# Editing a nanobody against a Myroides plasmid stabilization protein

The target was a plasmid stabilization protein from Myroides, possibly a single domain of it.

Target sequence: MSKSPYKIKVDTKVLFDLQDAIYYLNSKQTNLGEEFLNEYSSALSYLENSPYTQLRYKDVHCFPLKRFKYMIHFRIEEQEKTITIYAVLSTHYEPNKHWL

Starting nanobody, numbered sequentially along the chain: QVQLVESGGGLVQAGGSLRLSCAASGSINKFYIIGWYRQAPGKERELVAAILLHFLRFYADSVKGRFTISRDNAKNTVYLQMNSLKPEDTAVYYCNFSRIRRYEGGRYREDYWGKGTPVTVSS

The predicted pose of the binder on its target:
């Protein structure tokens, strides 16, 4: 197939979301942060080629990770064939988040 | 306590290359995010490139294919190879090392920043 996949752009805020997830997961078991990042990276590769297969609700673009309880939030700009990742958030409530 | 020293900036013609270095005074292995930001006059600081947990790399769309971030853990140094430079790349470039630390009942992001190295790309 000669078509290019979608271009992934990642909002800078996502790096902080990933850092938060890594911190939490590594507090549970050493190396879980790395395993989480591997699943995240695989999910982005999948989205480049199949951005619409996870659209379950109108106008809501979320990709749930299978192993880790996190969702990738994204939007699609079809004219530019661009996917923008704007958040990676736990699917569960996070009661211990405090920021100075 | 970590001190960061950037080097390698300067004046270069469009189409040229520069390699920025950021030397850390201690081990860089304990940081979750190691990266380069830039700030042009009158603009907000923006992420240019980052490495998460020693392997996952991010690049701003404006620099993909032209810039490469790398690290040398033995030298506690992070690099930004900048090729095919454009006048739009003119900015002060900062390295940043970041991790999350715990404090009394919560957590905070611990950031270390270099003082910056200016890059000017002439037309």
């Amino acid at each position: 197939m000669s078509k290019s996949p979608y271009k992934i752009k990642v909002d800078t805020k996502v790096l902080f979301d990933l850092q938060d997830a890594i911190y939490y997961l590594n507090s549970k078991q050493t190396n879980l942060g790395e395993e989480f990042l591997n699943e995240y990276s695989s999910a982005l590769s999948y989205l480049e080629n199949s951005p619409y297969t996870q659209l379950r609700y109108k106008d809501v673009h979320c990709f749930p990770l299978k192993r880790f309880k996190y969702m990738i939030h994204f939007r699609i700009e079809e004219q530019e064939k661009t996917i923008t990742i704007y958040a990676v958030l736990s699917t569960h409530y996070e009661p211990n988040k405090h920021w100075l | 306590q970590v001190q960061l020293v950037e080097s390698g900036g300067g004046l270069v013609q469009a189409g040229g290359s520069l390699r920025l270095s950021c030397a850390a005074s201690g081990s860089i292995n304990k940081f979750y995010i190691i990266g380069w930001y830039r700030q042009a006059p009158g603009k907000e600081r923006e992420l240019v490139a980052a490495i998460l947990l020693h392997f996952l790399r991010f690049y701003a769309d404006s620099v993909k294919g032209r810039f490469t971030i790398s690290r040398d853990n033995a030298k506690n140094t992070v690099y930004l190879q900048m090729n095919s430079l454009k006048p739009e790349d003119t900015a002060v470039y900062y390295c940043n090392f970041s991790r999350i630390r715990r404090y009394e009942g919560g957590r905070y992001r611990e950031d270390y920043w270099g003082k910056g190295t200016p890059v000017t790309v002439s037309s």

Every structure and binding effect described here was predicted by computer rather than measured.

## Mutant 1: A50->I and I100->V

The prediction flagged A50->I with I100->V as probably looser than the starting nanobody, which remained the working design. In CDR2, I50 packed against the target's L15, which alanine had only grazed. In CDR3, the shorter V100 kept the target's Q19 and picked up F16, but gave up D20 and Y23. The binder's F58 also lost the target's L18 and Y40, so the losses may have outweighed the gains.

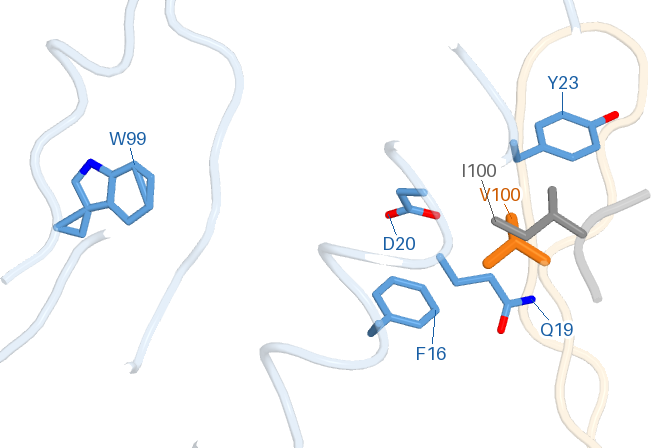
I100->V beside target residues F16, Q19, D20, Y23 and W99, with the old side chain gray, the new one orange and the target's residues blue. Only one of the repeated predictions is pictured each time, with dashes for its possible hydrogen bonds; the discussion ignores those that don't recur across predictions.

## Mutant 2: Y108->F

Against the target, the Y108->F variant was predicted to perform on par with the working design and was not kept. Neither ring at this CDR3 position held a steady contact with the target, which probably explains why removing the hydroxyl mattered so little.

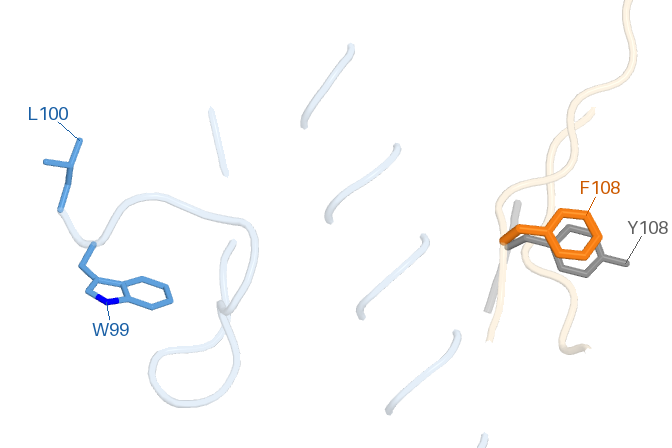
Y108->F with the target's W99 and L100.

## Mutant 3: L52->F and R107->L

L52->F and R107->L, applied together, yielded a far looser predicted binder, with no reliable pose. L52 in CDR2 had nestled against the target's L15, L18 and L37, a hydrophobic patch spanning two helices. R107 in CDR3 had formed a salt bridge with the target's D20. Crowding the patch or removing the charge could each have hurt.

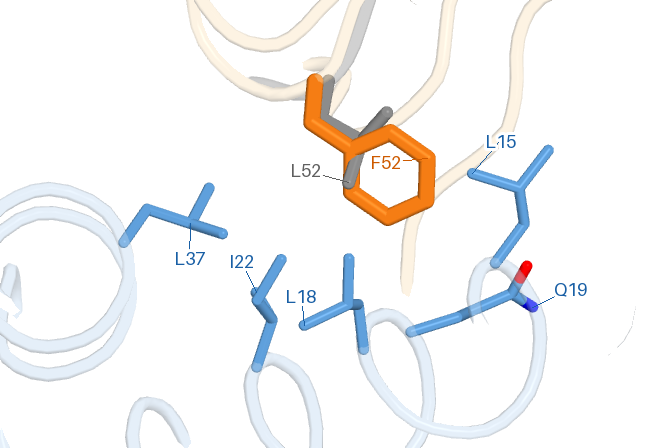
L52->F among the target's L15, L18, Q19, I22 and L37.

## Mutant 4: L52->P

Per the model, binding after L52->P moved sharply downward, and the nanobody could not be placed with confidence. Proline lacks leucine's reach toward the target's three leucines, and its ring constrains the backbone. Either property might have unsettled CDR2, and this time one edit was enough.

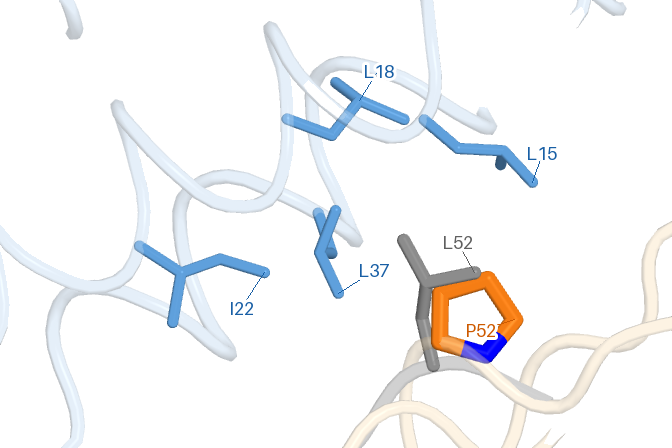
L52->P laid onto the earlier design's pose, with the target's L15, L18, I22 and L37.

## Mutant 5: F55->Y

Per the model, F55->Y probably lowered affinity. The CDR2 phenylalanine had rested on the target's E34, L37 and N38. Tyrosine adds length and a polar tip, which may have been hard to accommodate against that helix, although the pose was too uncertain to tell.

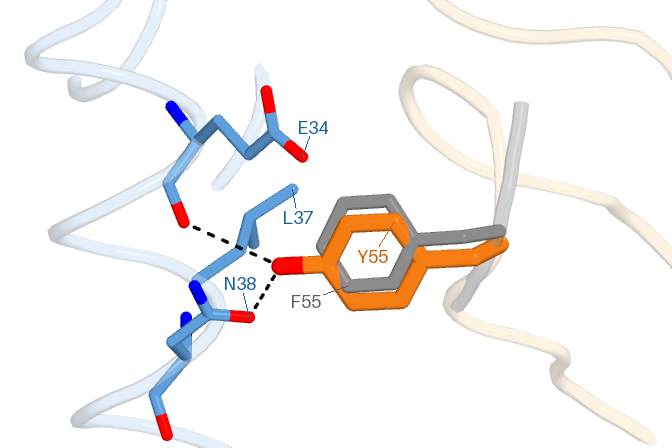
F55->Y next to the target's E34, L37 and N38.

## Mutant 6: L56->V and I100->F

L56->V with I100->F was flagged as probably looser than the working design, and no dependable pose emerged. L56 in CDR2 had covered the target's L37 and Y40, while I100 had lain on Q19, D20 and Y23. Valine may have been too short, phenylalanine too bulky, or both.

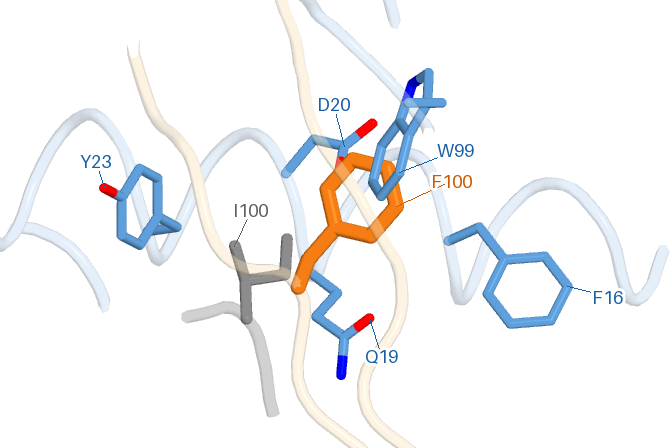
I100->F laid onto the earlier design's pose, with the target's F16, Q19, D20, Y23 and W99.

## Mutant 7: F55->M and F58->L

The variant with F55->M and F58->L performed worse than the working design in the prediction. M55 held the target's E34 and L37 but missed N38. Farther along CDR2, F58 had spanned the target's V10, L15, L18 and Y40, whereas leucine merely brushed L15. Losing that broad ring was a plausible cost, even though the binder's R102 gained packing and a hydrogen bond with the target's Y23.

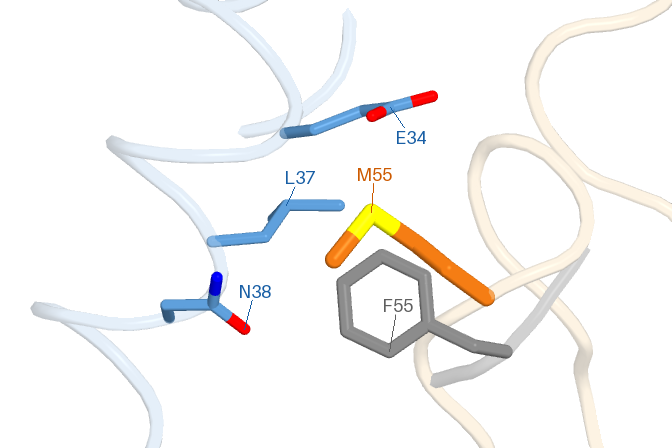
F55->M against the target's E34, L37 and N38.

## Mutant 8: Y32->F

Applied to this binder, Y32->F gave weaker predicted binding and an uncertain pose. The CDR1 tyrosine had packed against the target's Q19, I22 and Y23. Phenylalanine keeps the ring, which suggests the hydroxyl mattered, but the contacts showed no hydrogen bond from it to the target that would explain why.

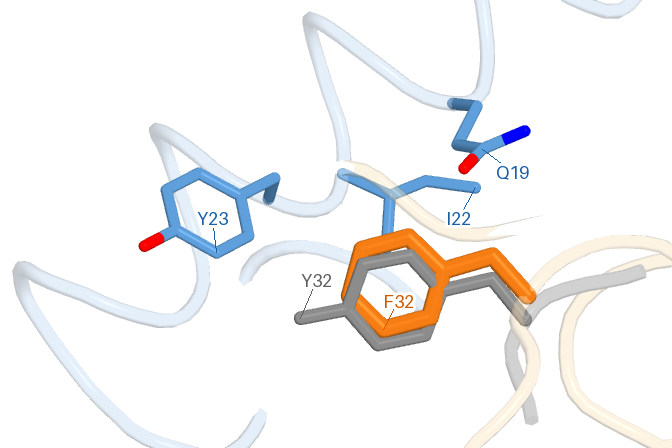
Y32->F beside the target's Q19, I22 and Y23.

## Mutant 9: R109->Y

Modelled binding moved downward after R109->Y, leaving no trustworthy pose. This CDR3 arginine had packed on the target's F16, hydrogen bonded to Q19 and formed a salt bridge with D20. Tyrosine can pack and hydrogen bond, but it has no positive charge to offer the aspartate, a likely reason for the decline.

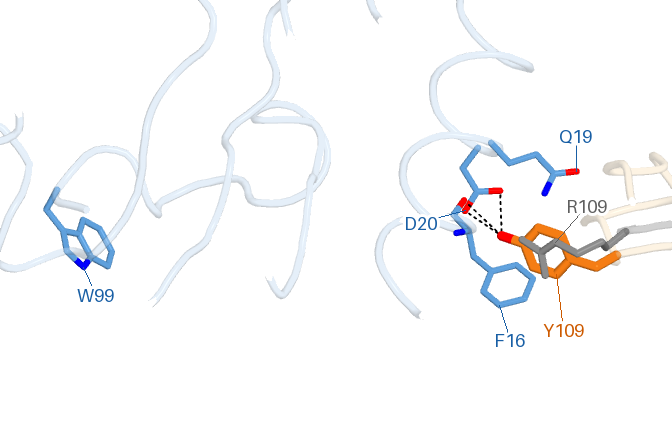
R109->Y with the target's F16, Q19, D20 and W99.

## Mutant 10: H54->K

According to the model, H54->K probably did not alter affinity, and the histidine stayed. Although its CDR2 neighbors pressed against the target, position 54 made no lasting contact with either side chain. The added positive charge apparently found no steady partner.

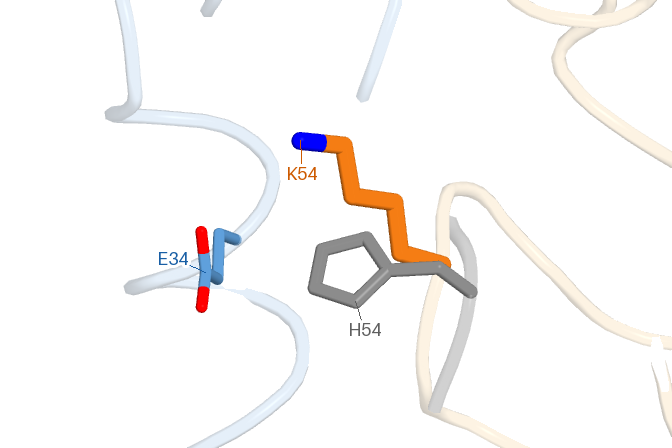
H54->K with the target's E34.

## Mutant 11: I33->F

The model flagged I33->F as probably looser than the working design. In CDR1, isoleucine had touched both L15 and Q19 of the target, while phenylalanine kept only L15. The binder's S98 also lost its backbone hydrogen bond to the target's Q19, and I100 came away from D20. The larger ring may have nudged CDR3 out of place, at a cost that new packing between the binder's R102 and the target's Y23 did not repay.

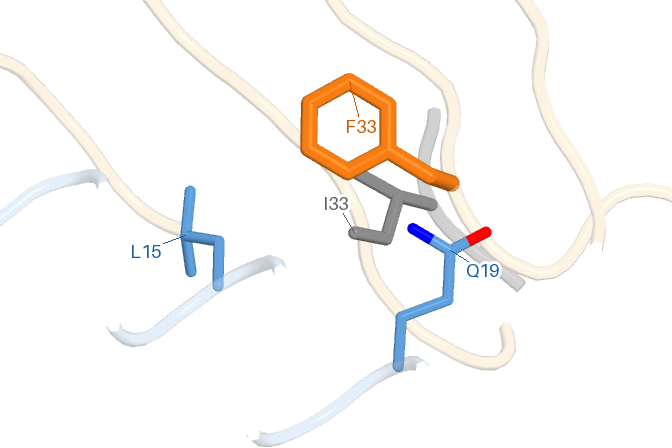
I33->F near the target's L15 and Q19.

## Mutant 12: R102->E and G106->I

Against the target, the variant with R102->E and G106->I was predicted to perform better, and it became the working design. Both edits lay in CDR3. E102 hydrogen bonded to the target's Y23, which arginine had scarcely reached. I106 packed on the target's L100, where glycine had made no steady contact.

The binder's R107 traded its salt bridge with the target's D20 for backbone-to-backbone hydrogen bonds with H98 and L100, and the binder's I100 reached the target's W99. This new grip on the target's C-terminal tail may have driven the gain, though neither edit was tested alone.

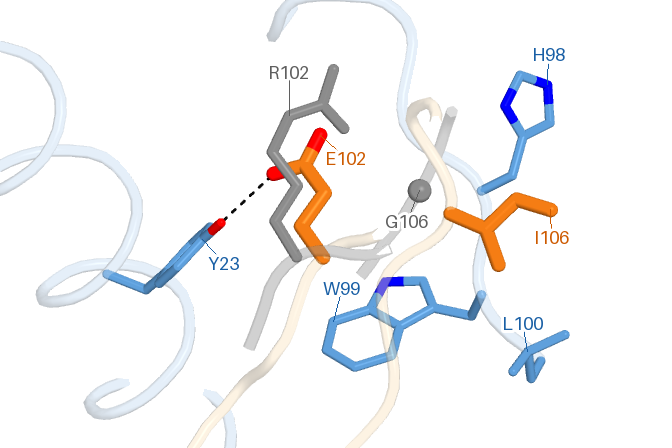
R102->E and G106->I with the target's Y23, H98, W99 and L100.

## Mutant 13: R99->S and I100->T

R99->S and I100->T, applied in CDR3, yielded a predicted binder equivalent to the working design and were not adopted. S99 made a backbone hydrogen bond to the target's Q19, which R99 had only skimmed. T100 also hydrogen bonded to Q19 and kept Y23, but lost D20 and W99. Meanwhile, the binder's I106 and R107 loosened their hold on the tail, and R107 regained the target's D20. Polar gains seem to have balanced the losses.

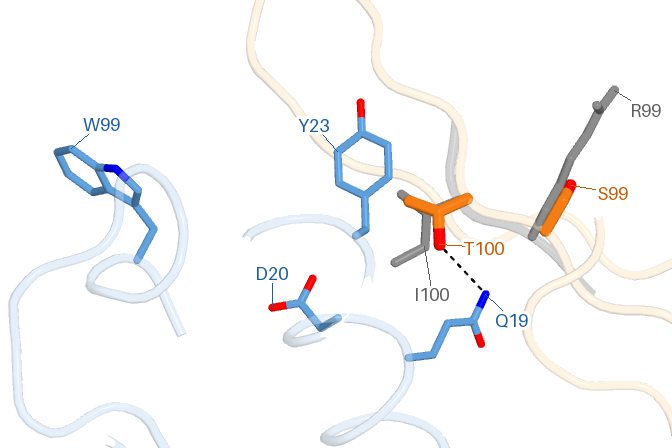
I100->T and R99->S beside the target's Q19, D20, Y23 and W99.

## Mutant 14: L52->T and L53->Q

Per the model, binding after L52->T and L53->Q fell steeply. Between them, these CDR2 leucines had covered the target's L15, L18, I22, E34 and L37. Neither polar replacement held a steady contact, and the binder's L47 and F55 lost packing too. Threonine and glutamine probably made poor partners for a surface so rich in hydrocarbon.

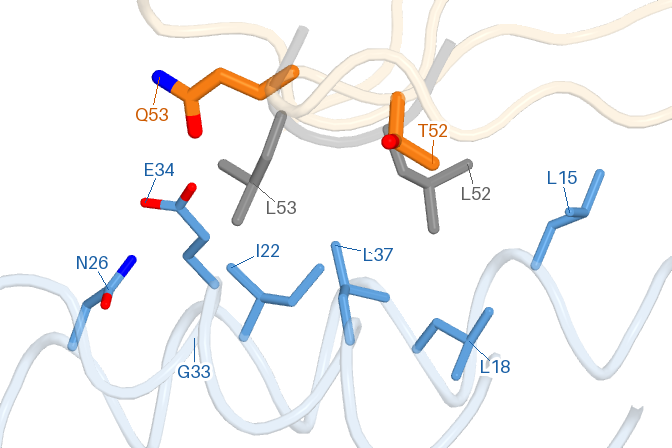
L52->T and L53->Q with the target's L15, L18, I22, N26, G33, E34 and L37.

## Mutant 15: Y32->P and R107->Y

The model indicated that Y32->P with R107->Y probably lowered affinity by a wide margin, and it offered no convincing pose. Proline removed the CDR1 ring that had lain on the target's Q19, I22 and Y23. Tyrosine replaced an arginine that had packed on the target's Y23 and W99 while bonding to the tail through its backbone. Position 32 had already proved sensitive, but the two effects could not be separated.

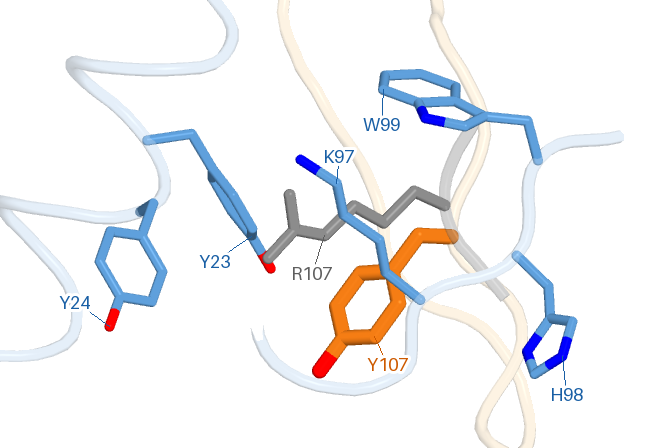
R107->Y laid onto the earlier design's pose, with the target's Y23, Y24, K97, H98 and W99.

## Mutant 16: H54->R and R107->E

H54->R with R107->E was flagged as probably looser than the working design. R54 turned the histidine's hydrogen bond with the target's E34, present in this working design, into a salt bridge. E107 removed a positive charge near the target's K97, but kept only the packing on Y23, losing W99 and the backbone bonds to the tail. The binder's framework residues D61 and K64 also lost polar contacts. Seemingly attractive charge changes apparently could not cover those losses.

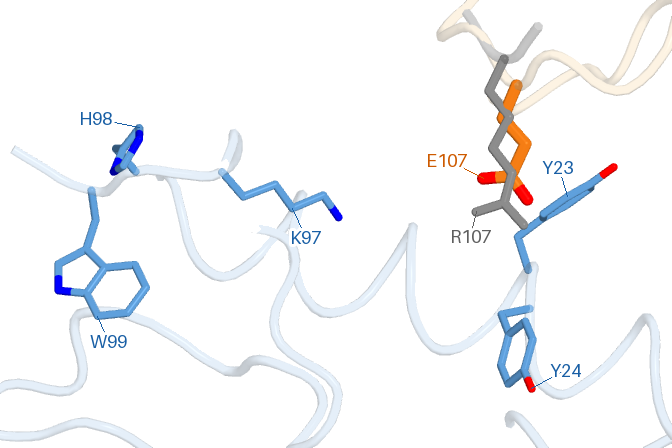
R107->E with the target's Y23, Y24, K97, H98 and W99.

## Mutant 17: F55->I and F58->Y

The variant with F55->I and F58->Y outperformed the working design in the prediction and replaced it. I55 packed on the target's E34 and L37, where phenylalanine had most recently touched L37 and N38. Y58 preserved both an aromatic ring and the contacts with the target's V10 and L15. The binder's L47, L52 and K64 each lost a contact, so the contacts did not explain the gain or show which edit supplied it.

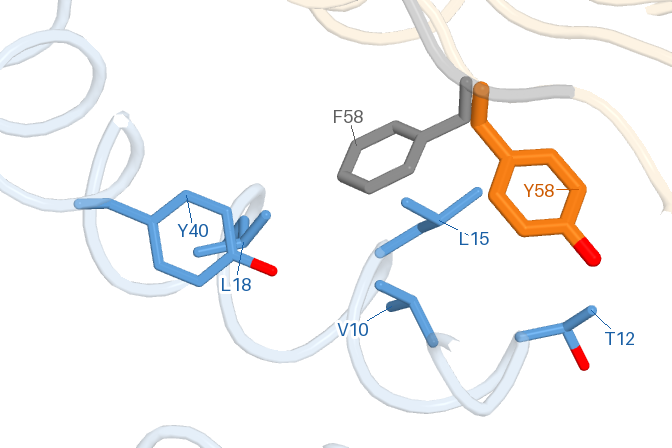
F58->Y among the target's V10, T12, L15, L18 and Y40.

## Mutant 18: I33->L

I33->L yielded a tighter predicted binder and was carried forward. Leucine touched the same target residues as isoleucine now did: L15, F16 and Q19. Around it, the binder's L52 gained the target's Q19 and I22, Y32 shifted from Q19 to N26, and Y58 let go of V10. Moving the side chain's branch point outward may have let CDR1 and CDR2 settle better without the bulk of phenylalanine.

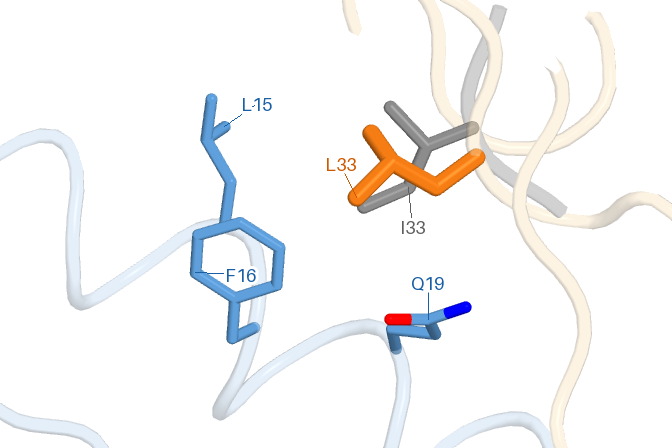
I33->L against the target's L15, F16 and Q19.

## Mutant 19: E102->H

Per the model, binding after E102->H moved neither up nor down, and glutamate was retained. Histidine made only glancing contact with the target's Y23, giving up the hydrogen bond. The binder's R107 also lost a salt bridge with the target's E94 and its backbone bonds to H98 and L100. Why these losses had no clear cost was not evident from the contacts.

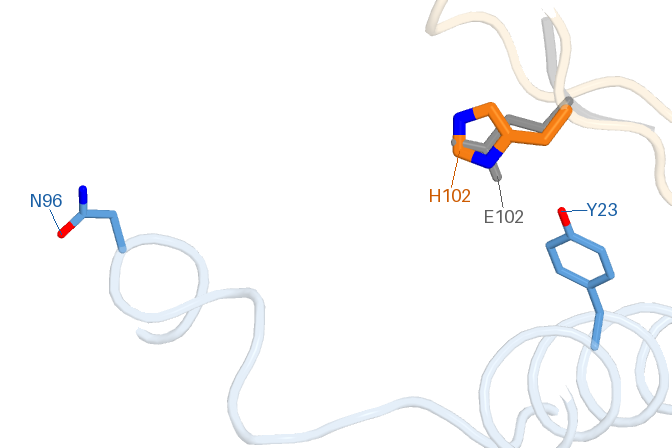
E102->H with the target's Y23 and N96.

## The best design

Mutant 18 was the best overall, combining I33->L, F55->I, F58->Y, R102->E and G106->I. It was predicted to bind far better than the starting nanobody, with a confidently modelled interface.

Final sequence: QVQLVESGGGLVQAGGSLRLSCAASGSINKFYLIGWYRQAPGKERELVAAILLHILRYYADSVKGRFTISRDNAKNTVYLQMNSLKPEDTAVYYCNFSRIREYEGIRYREDYWGKGTPVTVSS

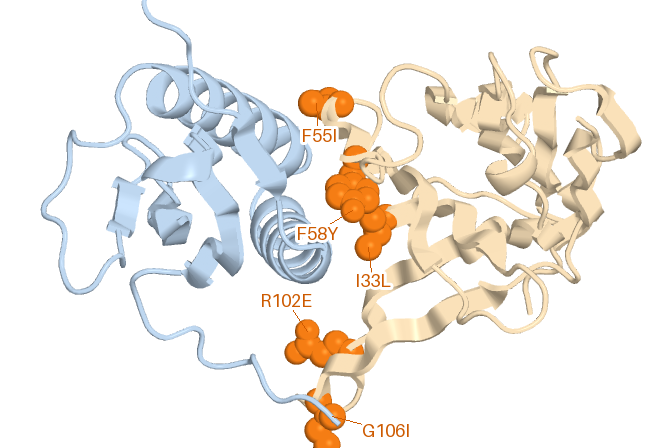
The whole final complex, with the target pale blue, the binder pale orange and the side chains that differ from the start shown as orange spheres.

## What this target wants from a binder

The predictions favor hydrophobic cover for the target's two helices, especially L15, L18, I22, L37 and Y40. On the binder, that means leucines at 33, 52, 53 and 56, with tyrosine at 32. Isoleucine at 55 and tyrosine at 58 are favored as a pair.

They also favor polar partners for the target's Q19 and D20, supplied by the binder's S98 and R109, with I100 packing alongside. Toward the target's tail, they favor keeping R107 and the E102 and I106 pair, although histidine served about as well at 102. Binder positions 54 and 108 tolerated the single edits tried.

The predictions argue against proline at binder position 52, polar residues at 52 and 53 together, phenylalanine at 32 or 33, and tyrosine at 55 or 109. Every mutant that replaced R107 also fared worse, though always alongside another edit.